Minibinder mutations against a DUF3349 domain-containing protein

The starting design is a 92-residue minibinder that lays its first and third helices against a DUF3349 domain-containing protein from a Gammaproteobacteria bacterium.

Target sequence: MSNTQNSELERRVDEVLFYIWDPFGFKGEPFARTEYRNYVEEVLNCLQDAKSANELTALLIDIVENRMGLVFSPEKSQTVGKLLFRHKKTIESET

Starting design: SKRKKRFKKRKSRLLKKLAEMKDELVPGDPELDELFDELEEILDEMENGDLSEDEVDEVYDEFQEGFQEFMKVLKKVFRKKRKKKKKKKKNQ

The two are predicted to dock like this:
């Protein structure tokens, strides 16, 4: 994956985590825009090596439960994991 | 027990984050301060109580309800504070 492709995927990860995943329930509130940013690099690294959406789903669930300490729908994390994996595949296909 | 240690570890991290948000965004709000203190008491109950498995489940539920209420109030109070700032600037 090129540096330009990595930068675009990183941007999409940052947006998906805040606007779509959102386990805290910030609902797009501007004060919280950076609250998930510490996870973006780790999610991006997982995506680059992932062979399936299941790896993303597992990472997202681990972050929610163990690092954030939240109760959150595993089904929502699965949906987000699939979305992130699709973004990777779409970007890879644009070359 | 392992359940109690896991609860304490996970919820201590969450409470630290909630305190940071509360103190940064709406410092000194009495409703949020009271809700935060209630969450701390629930954490202390899990840590220090001699709880049956059913009582551990009740503490889990109490904490989740308190967290949801805290987040609801945090967003409400922050929106009110932001609206008041906009009104003051407009009237100046």
């Amino acid at each position: 994956m090129s540096n330009t492709q990595n930068s675009e995927l990183e941007r999409r990860v940052d947006e998906v985590l805040f606007y779509i995943w959102d386990p805290f329930g910030f609902k797009g509130e501007p004060f919280a825009r950076t609250e998930y940013r510490n996870y973006v690099e780790e999610v991006l690294n997982c995506l680059q090596d992932a062979k399936s959406a299941n790896e993303l789903t597992a990472l997202l669930i681990d972050i929610v439960e163990n690092r954030m300490g939240l109760v959150f729908s595993p089904e929502k994390s699965q949906t987000v994991g699939k979305l992130l994996f699709r973004h990777k595949k779409t970007i890879e296909s644009e070359t | 027990s392992k359940r109690k240690k896991r609860f304490k570890k996970r919820k201590s991290r969450l409470l630290k984050k909630l305190a940071e948000m509360k103190d940064e965004l709406v410092p000194g709000d009495p409703e949020l301060d009271e809700l935060f203190d209630e969450l701390e008491e629930i954490l202390d109950e899990m840590e220090n109580g001699d709880l049956s498995e059913d009582e551990v489940d009740e503490v889990y539920d109490e904490f989740q309800e308190g967290f949801q209420e805290f987040m609801k109030v945090l967003k409400k109070v922050f929106r009110k504070k932001r609206k008041k700032k906009k009104k003051k600037k407009k009237n100046q």

The site combines hydrophobic target loop residues (Phe24, Phe26, Phe31, Leu70, Val71) with polar ones (Glu29, Glu35, Glu65, Asn66). All structures and binding outcomes here come from computation, and none has been measured. Each mutant is compared with the template, the best design so far, which is initially the starting design.

1. K75R changes a helix 3 lysine that hydrogen-bonds to the backbone of target Gly25. The mutant is predicted to bind much more weakly. It cannot be placed reliably on the target. Since the charge is preserved, lysine's size or bonding geometry may be what suits this loop.

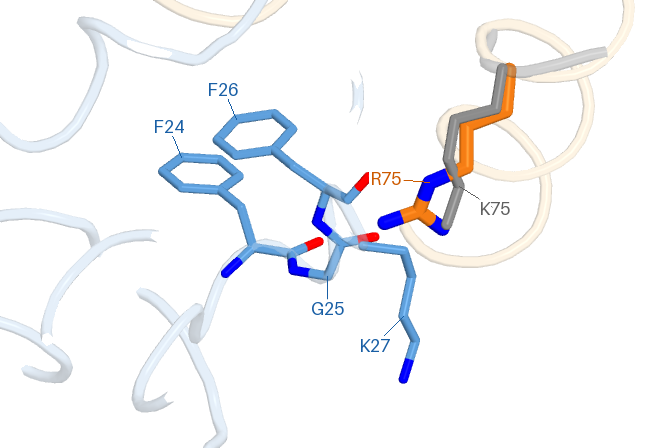
K75R overlaid on the template's pose, with the old side chain gray, the new one orange and target Phe24, Gly25, Phe26 and Lys27 blue. Each close-up shows one of several predicted models, with close polar atoms joined by dashes; only those that persist from model to model count as bonds in the text.

2. F78V shrinks a helix 3 residue that rests against target Phe31. The result is a large predicted loss. The binder sits differently, with Val78 against target Gly69, so the loss may reflect the rearrangement more than the missing ring itself.

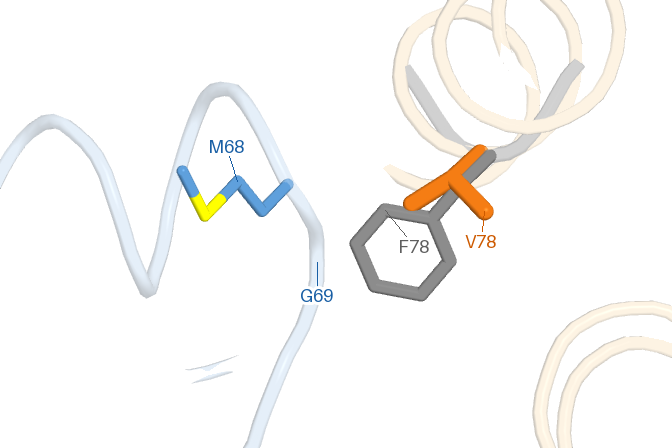
F78V near target Met68 and Gly69, with the old binder overlaid on the new pose.

3. F67Y adds a hydroxyl to a helix 3 ring that contacts target Phe24 and Leu70. It is expected to hurt badly. Tyr67 keeps Leu70 and hydrogen-bonds to the Phe24 backbone, but binder Leu14 and Met71 lose Phe24, and binder Gln64 loses target Val71. Accommodating the hydroxyl probably disturbs the surrounding hydrophobic packing.

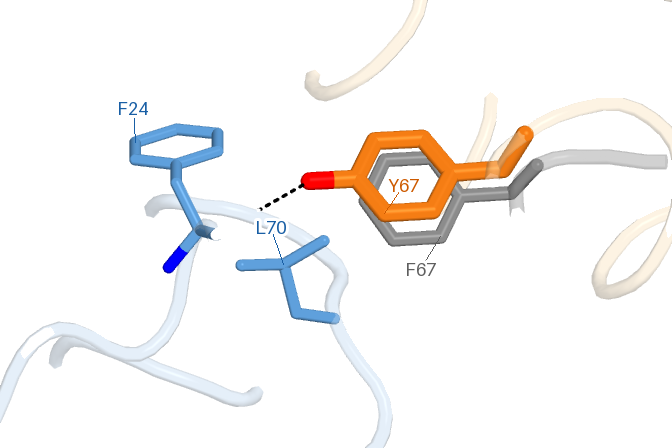
F67Y with target Phe24 and Leu70.

4. K17N replaces the helix 1 lysine that forms a salt bridge with target Glu35. The predicted effect is strongly negative. No dependable binding mode emerges, plausibly because short, neutral asparagine cannot replace the ion pair.

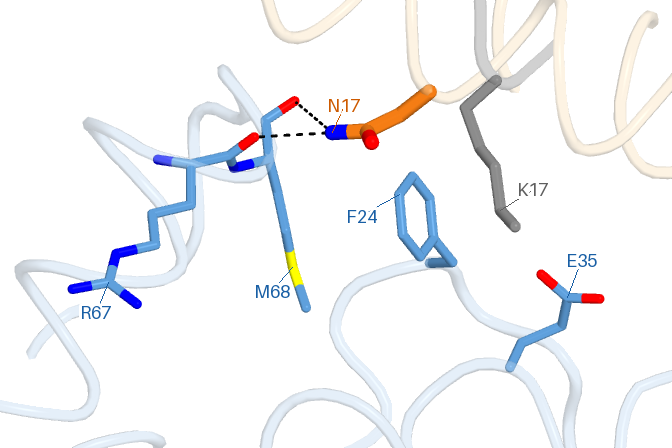
K17N with target Phe24, Glu35, Arg67 and Met68.

5. M71K alters a helix 3 methionine lying against target Phe24 and Phe26. It is predicted to destabilize the complex greatly. The binder's placement becomes uncertain, and the likely cost is burying a charged amine in a nonpolar patch.

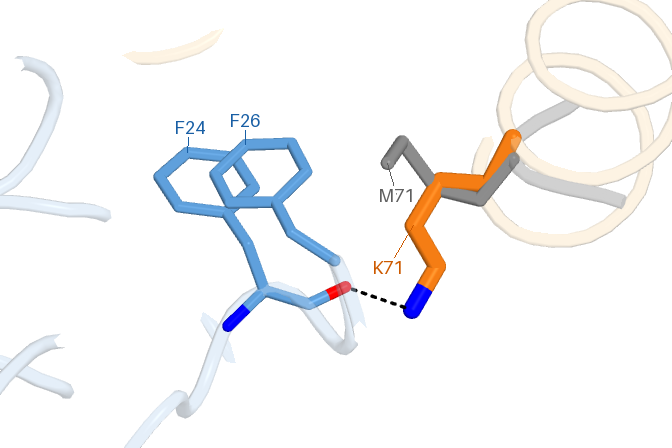
M71K with target Phe24 and Phe26.

6. R10E reverses a charge on helix 1, where arginine hydrogen-bonds to target Asn66 and the Glu65 backbone and lies against Glu65 and Gly69. Predicted binding is far weaker. The model finds no convincing arrangement. Glutamate cannot donate those hydrogen bonds and may also repel Glu65.

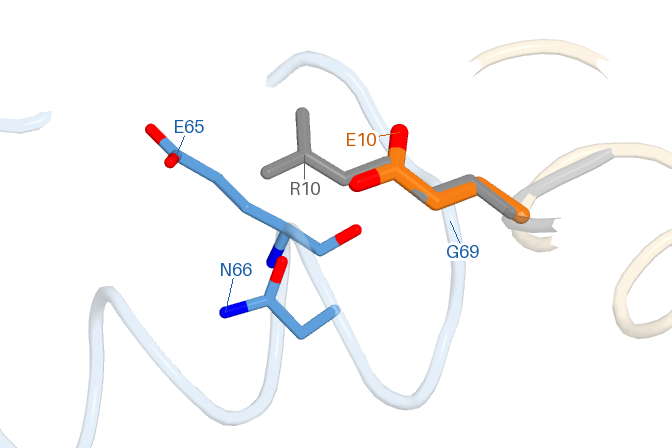
R10E overlaid on the template's pose, with target Glu65, Asn66 and Gly69.

7. L25M swaps a helix 1 leucine touching target Phe31 for a more flexible side chain. The mutation is expected to hurt. Met25 still touches Phe31, while binder Gln64 loses target Val71. These small differences do not clearly explain the result.

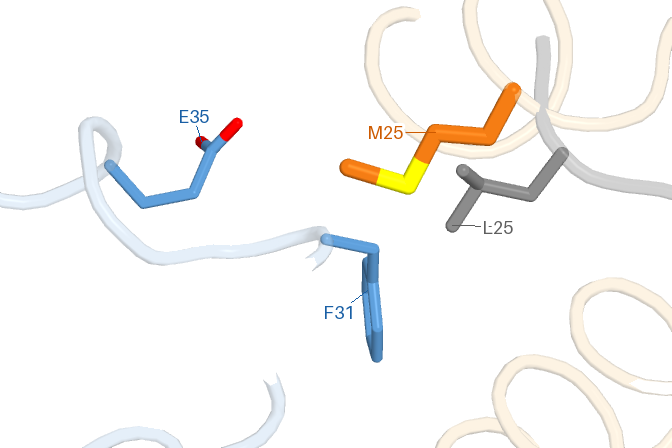
L25M with target Phe31 and Glu35.

8. L14W enlarges a helix 1 residue nestled against target Phe24 and Leu70. A large predicted loss follows. The mutant has no well-defined position on the target, suggesting that the indole ring is too bulky for this space.

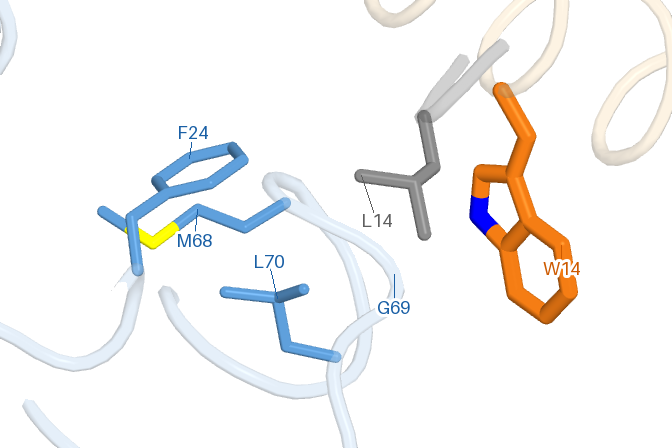
L14W overlaid on the template's pose, with target Phe24, Met68, Gly69 and Leu70.

9. R10K keeps the positive charge of the arginine that engages target Glu65, Asn66 and Gly69. This mutant is predicted to bind more weakly. Lys10 leans on Glu65 but makes neither hydrogen bond, so charge alone apparently cannot stand in for the several donors of arginine's guanidinium group.

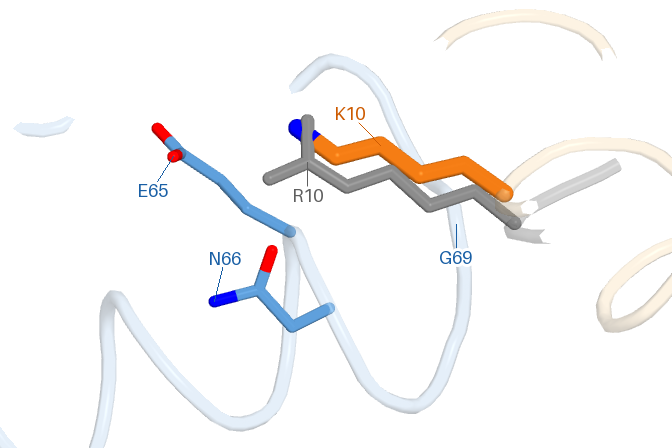
R10K with target Glu65, Asn66 and Gly69.

10. R82Y replaces a helix 3 arginine that only grazes target Glu29 and Pro30. The predicted effect is strongly negative. Tyr82 makes no lasting contact with the target. The contacts do not account for so large an effect, though lost attraction to Glu29 may contribute.

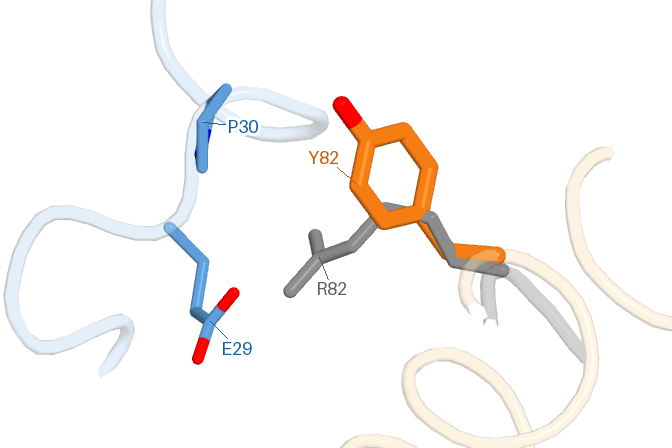
R82Y with target Glu29 and Pro30.

11. L25Y puts tyrosine in place of the leucine touching target Phe31. The mutant is predicted to bind more tightly and becomes the template. Tyr25 lies against target Glu35 and hydrogen-bonds to it, although binder Gln64 loses target Val71. A ring tipped with a hydroxyl probably suits this border between nonpolar and acidic surfaces, offering a bond that neither leucine nor methionine can make.

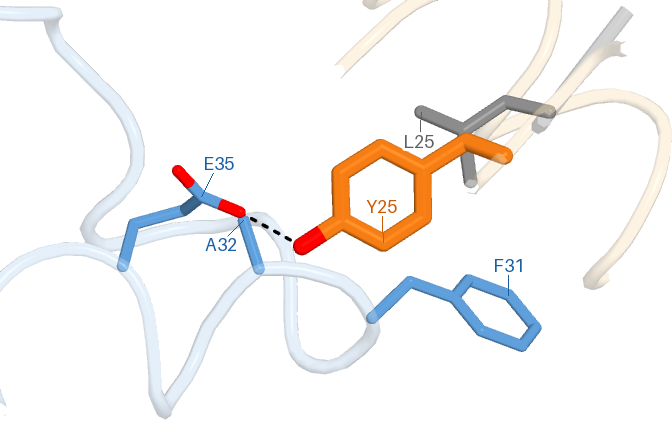
L25Y with target Phe31, Ala32 and Glu35.

12. R10M removes an arginine that, in this template, forms a salt bridge with target Glu65 alongside its hydrogen bonds to Asn66 and the Glu65 backbone. It is expected to hurt considerably. Met10 merely rests against target Asn66 and Gly69. Binder Tyr60 gains contact with target Val71, while binder Arg82 loses a salt bridge to target Glu29. Packing seems a poor substitute for the polar bonds.

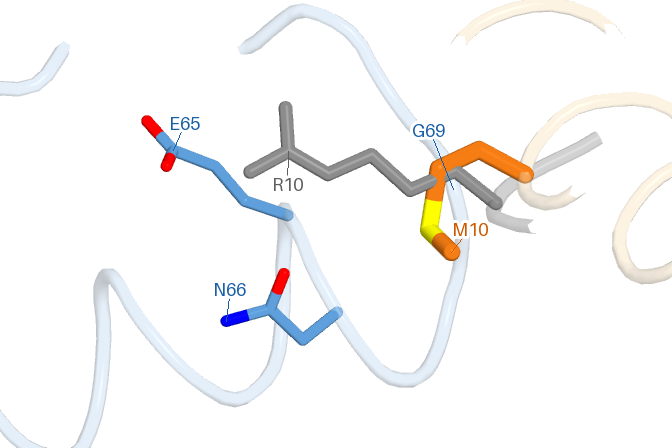
R10M with target Glu65, Asn66 and Gly69.

13. R13Y changes a helix 1 arginine that hydrogen-bonds to the backbone of target Asn66. The outcome is a predicted loss. Tyr13 contacts target Arg67 and Met68, and binder Gln64 regains target Val71, but binder Arg82 loses its bridge to target Glu29. The added packing apparently does not repay the lost hydrogen bond and charge interactions.

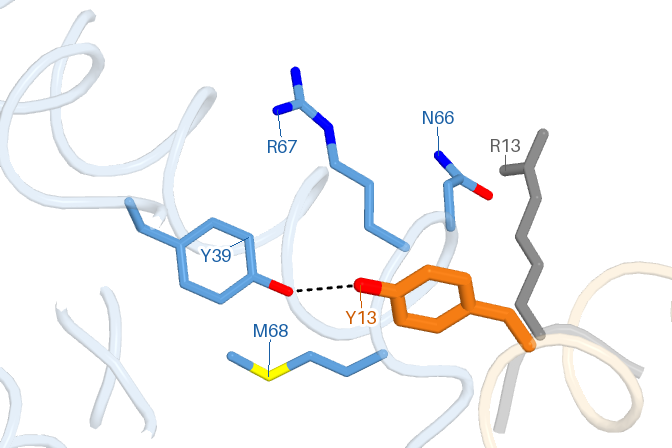
R13Y with target Tyr39, Asn66, Arg67 and Met68.

14. R6K exchanges a helix 1 arginine that has no persistent target contact. The predicted effect is positive, and R6K joins L25Y in the template. Lys6 has no persistent contact either. Binder Gln64 regains target Val71 and binder Arg82 loses its bridge to target Glu29, but the same shifts accompany R13Y, so the contacts leave this gain unexplained.

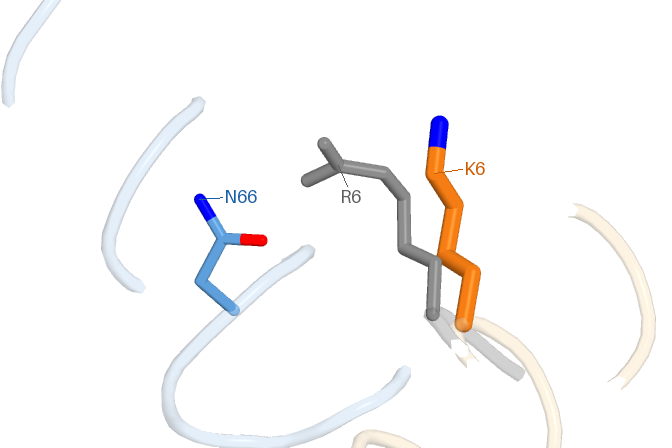
R6K with target Asn66.

15. L74Y replaces a helix 3 leucine that sits against target Phe31. It is predicted to destabilize the complex severely. No reliable docking arrangement remains, perhaps because the larger, more polar ring cannot fit beside Phe31.

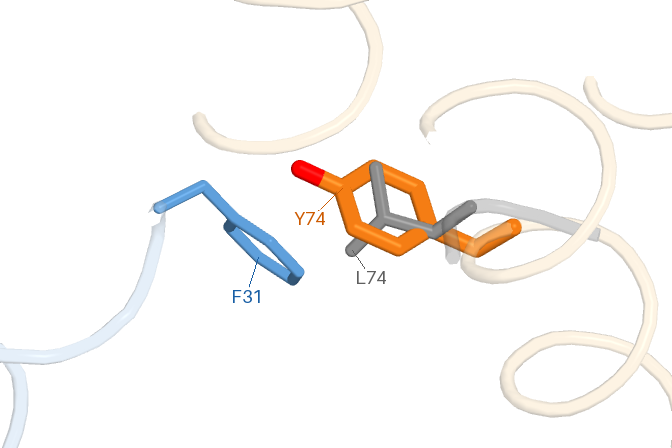
L74Y with target Phe31.

16. L14H introduces histidine where leucine meets target Phe24 and Leu70. The mutant is predicted to bind far more weakly. Its position on the target is unresolved. Together with L14W, this suggests a need for a modestly sized aliphatic side chain.

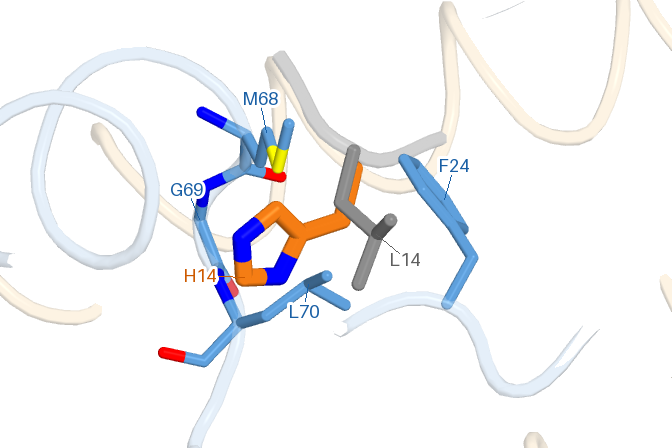
L14H overlaid on the template's pose, with target Phe24, Met68, Gly69 and Leu70.

17. R10M is now made in the template carrying R6K, where Arg10 bonds to target Glu65 and Asn66 and touches Gly69. The predicted loss is large. This time the binder cannot be placed with confidence, which again points to a dependence on arginine's polar bonds.

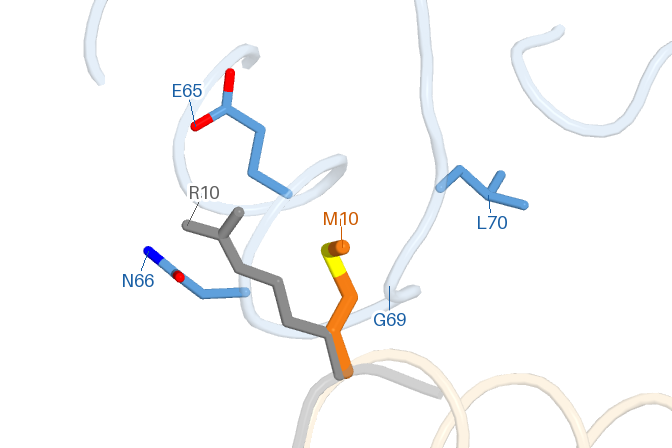
R10M overlaid on the template's pose, with target Glu65, Asn66, Gly69 and Leu70.

18. F78T substitutes threonine for the helix 3 ring resting against target Phe31. It brings a predicted gain and is carried forward. Thr78 keeps the Phe31 contact, and binder Arg79 now presses against target Glu29. A small polar residue may let the helix settle against this loop. Size alone is unlikely to be the reason, given the large predicted loss with valine, but F78V lacks L25Y and R6K, so the hydroxyl's effect cannot be separated from theirs.

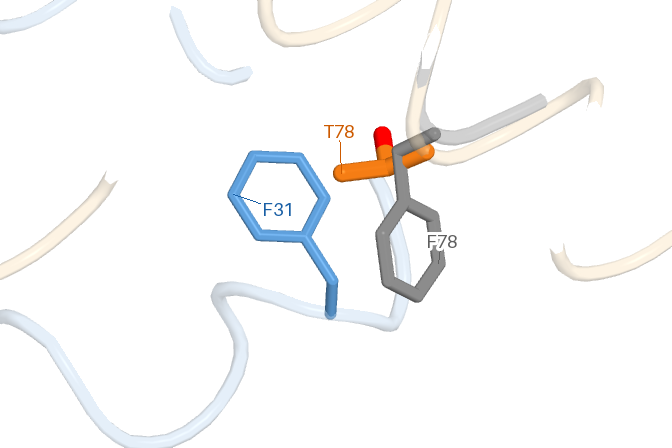
F78T with target Phe31.

The best design overall carries R6K, L25Y and F78T. It is predicted to bind much more tightly than the starting design, and its interface is modelled with confidence.

Final design: SKRKKKFKKRKSRLLKKLAEMKDEYVPGDPELDELFDELEEILDEMENGDLSEDEVDEVYDEFQEGFQEFMKVLKKVTRKKRKKKKKKKKNQ

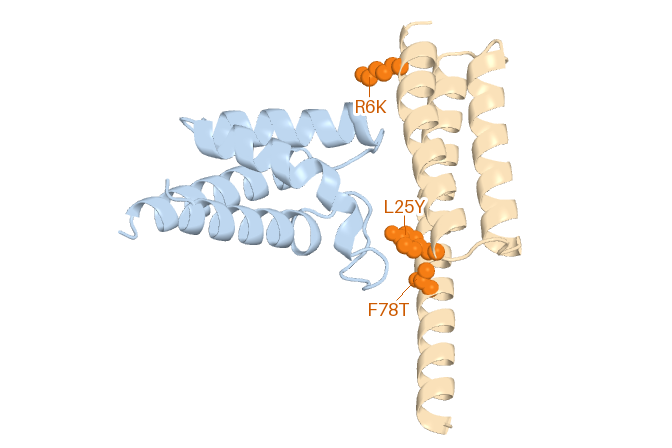
The whole final complex, with the target pale blue, the binder pale orange and the side chains that differ from the start as orange spheres.

The predictions favor a closely fitted nonpolar center, with binder Leu14 and Phe67 on target Phe24 and Leu70, binder Met21 and Met71 on target Phe24 and Phe26, and binder Leu74 on target Phe31. Beside this center, they favor tyrosine at binder position 25, which in the final model hydrogen-bonds to both target Glu35 and the Phe31 backbone. With Tyr25 and Lys6 present, threonine is preferred to phenylalanine at binder position 78.

Around the rim, the predictions favor particular basic residues on the binder: Arg10 for target Glu65 and Asn66, Lys17 for target Glu35, and Lys75 for the target Gly25 backbone. Binder Arg79 pairs with target Glu29, though no mutant tests it. The changes to avoid in the binder, by these predictions, are extra bulk or polarity at positions 14, 67, 71 and 74, loss of the basic side chains at 10, 13, 17 and 82, and even exchanges between lysine and arginine at 10 and 75.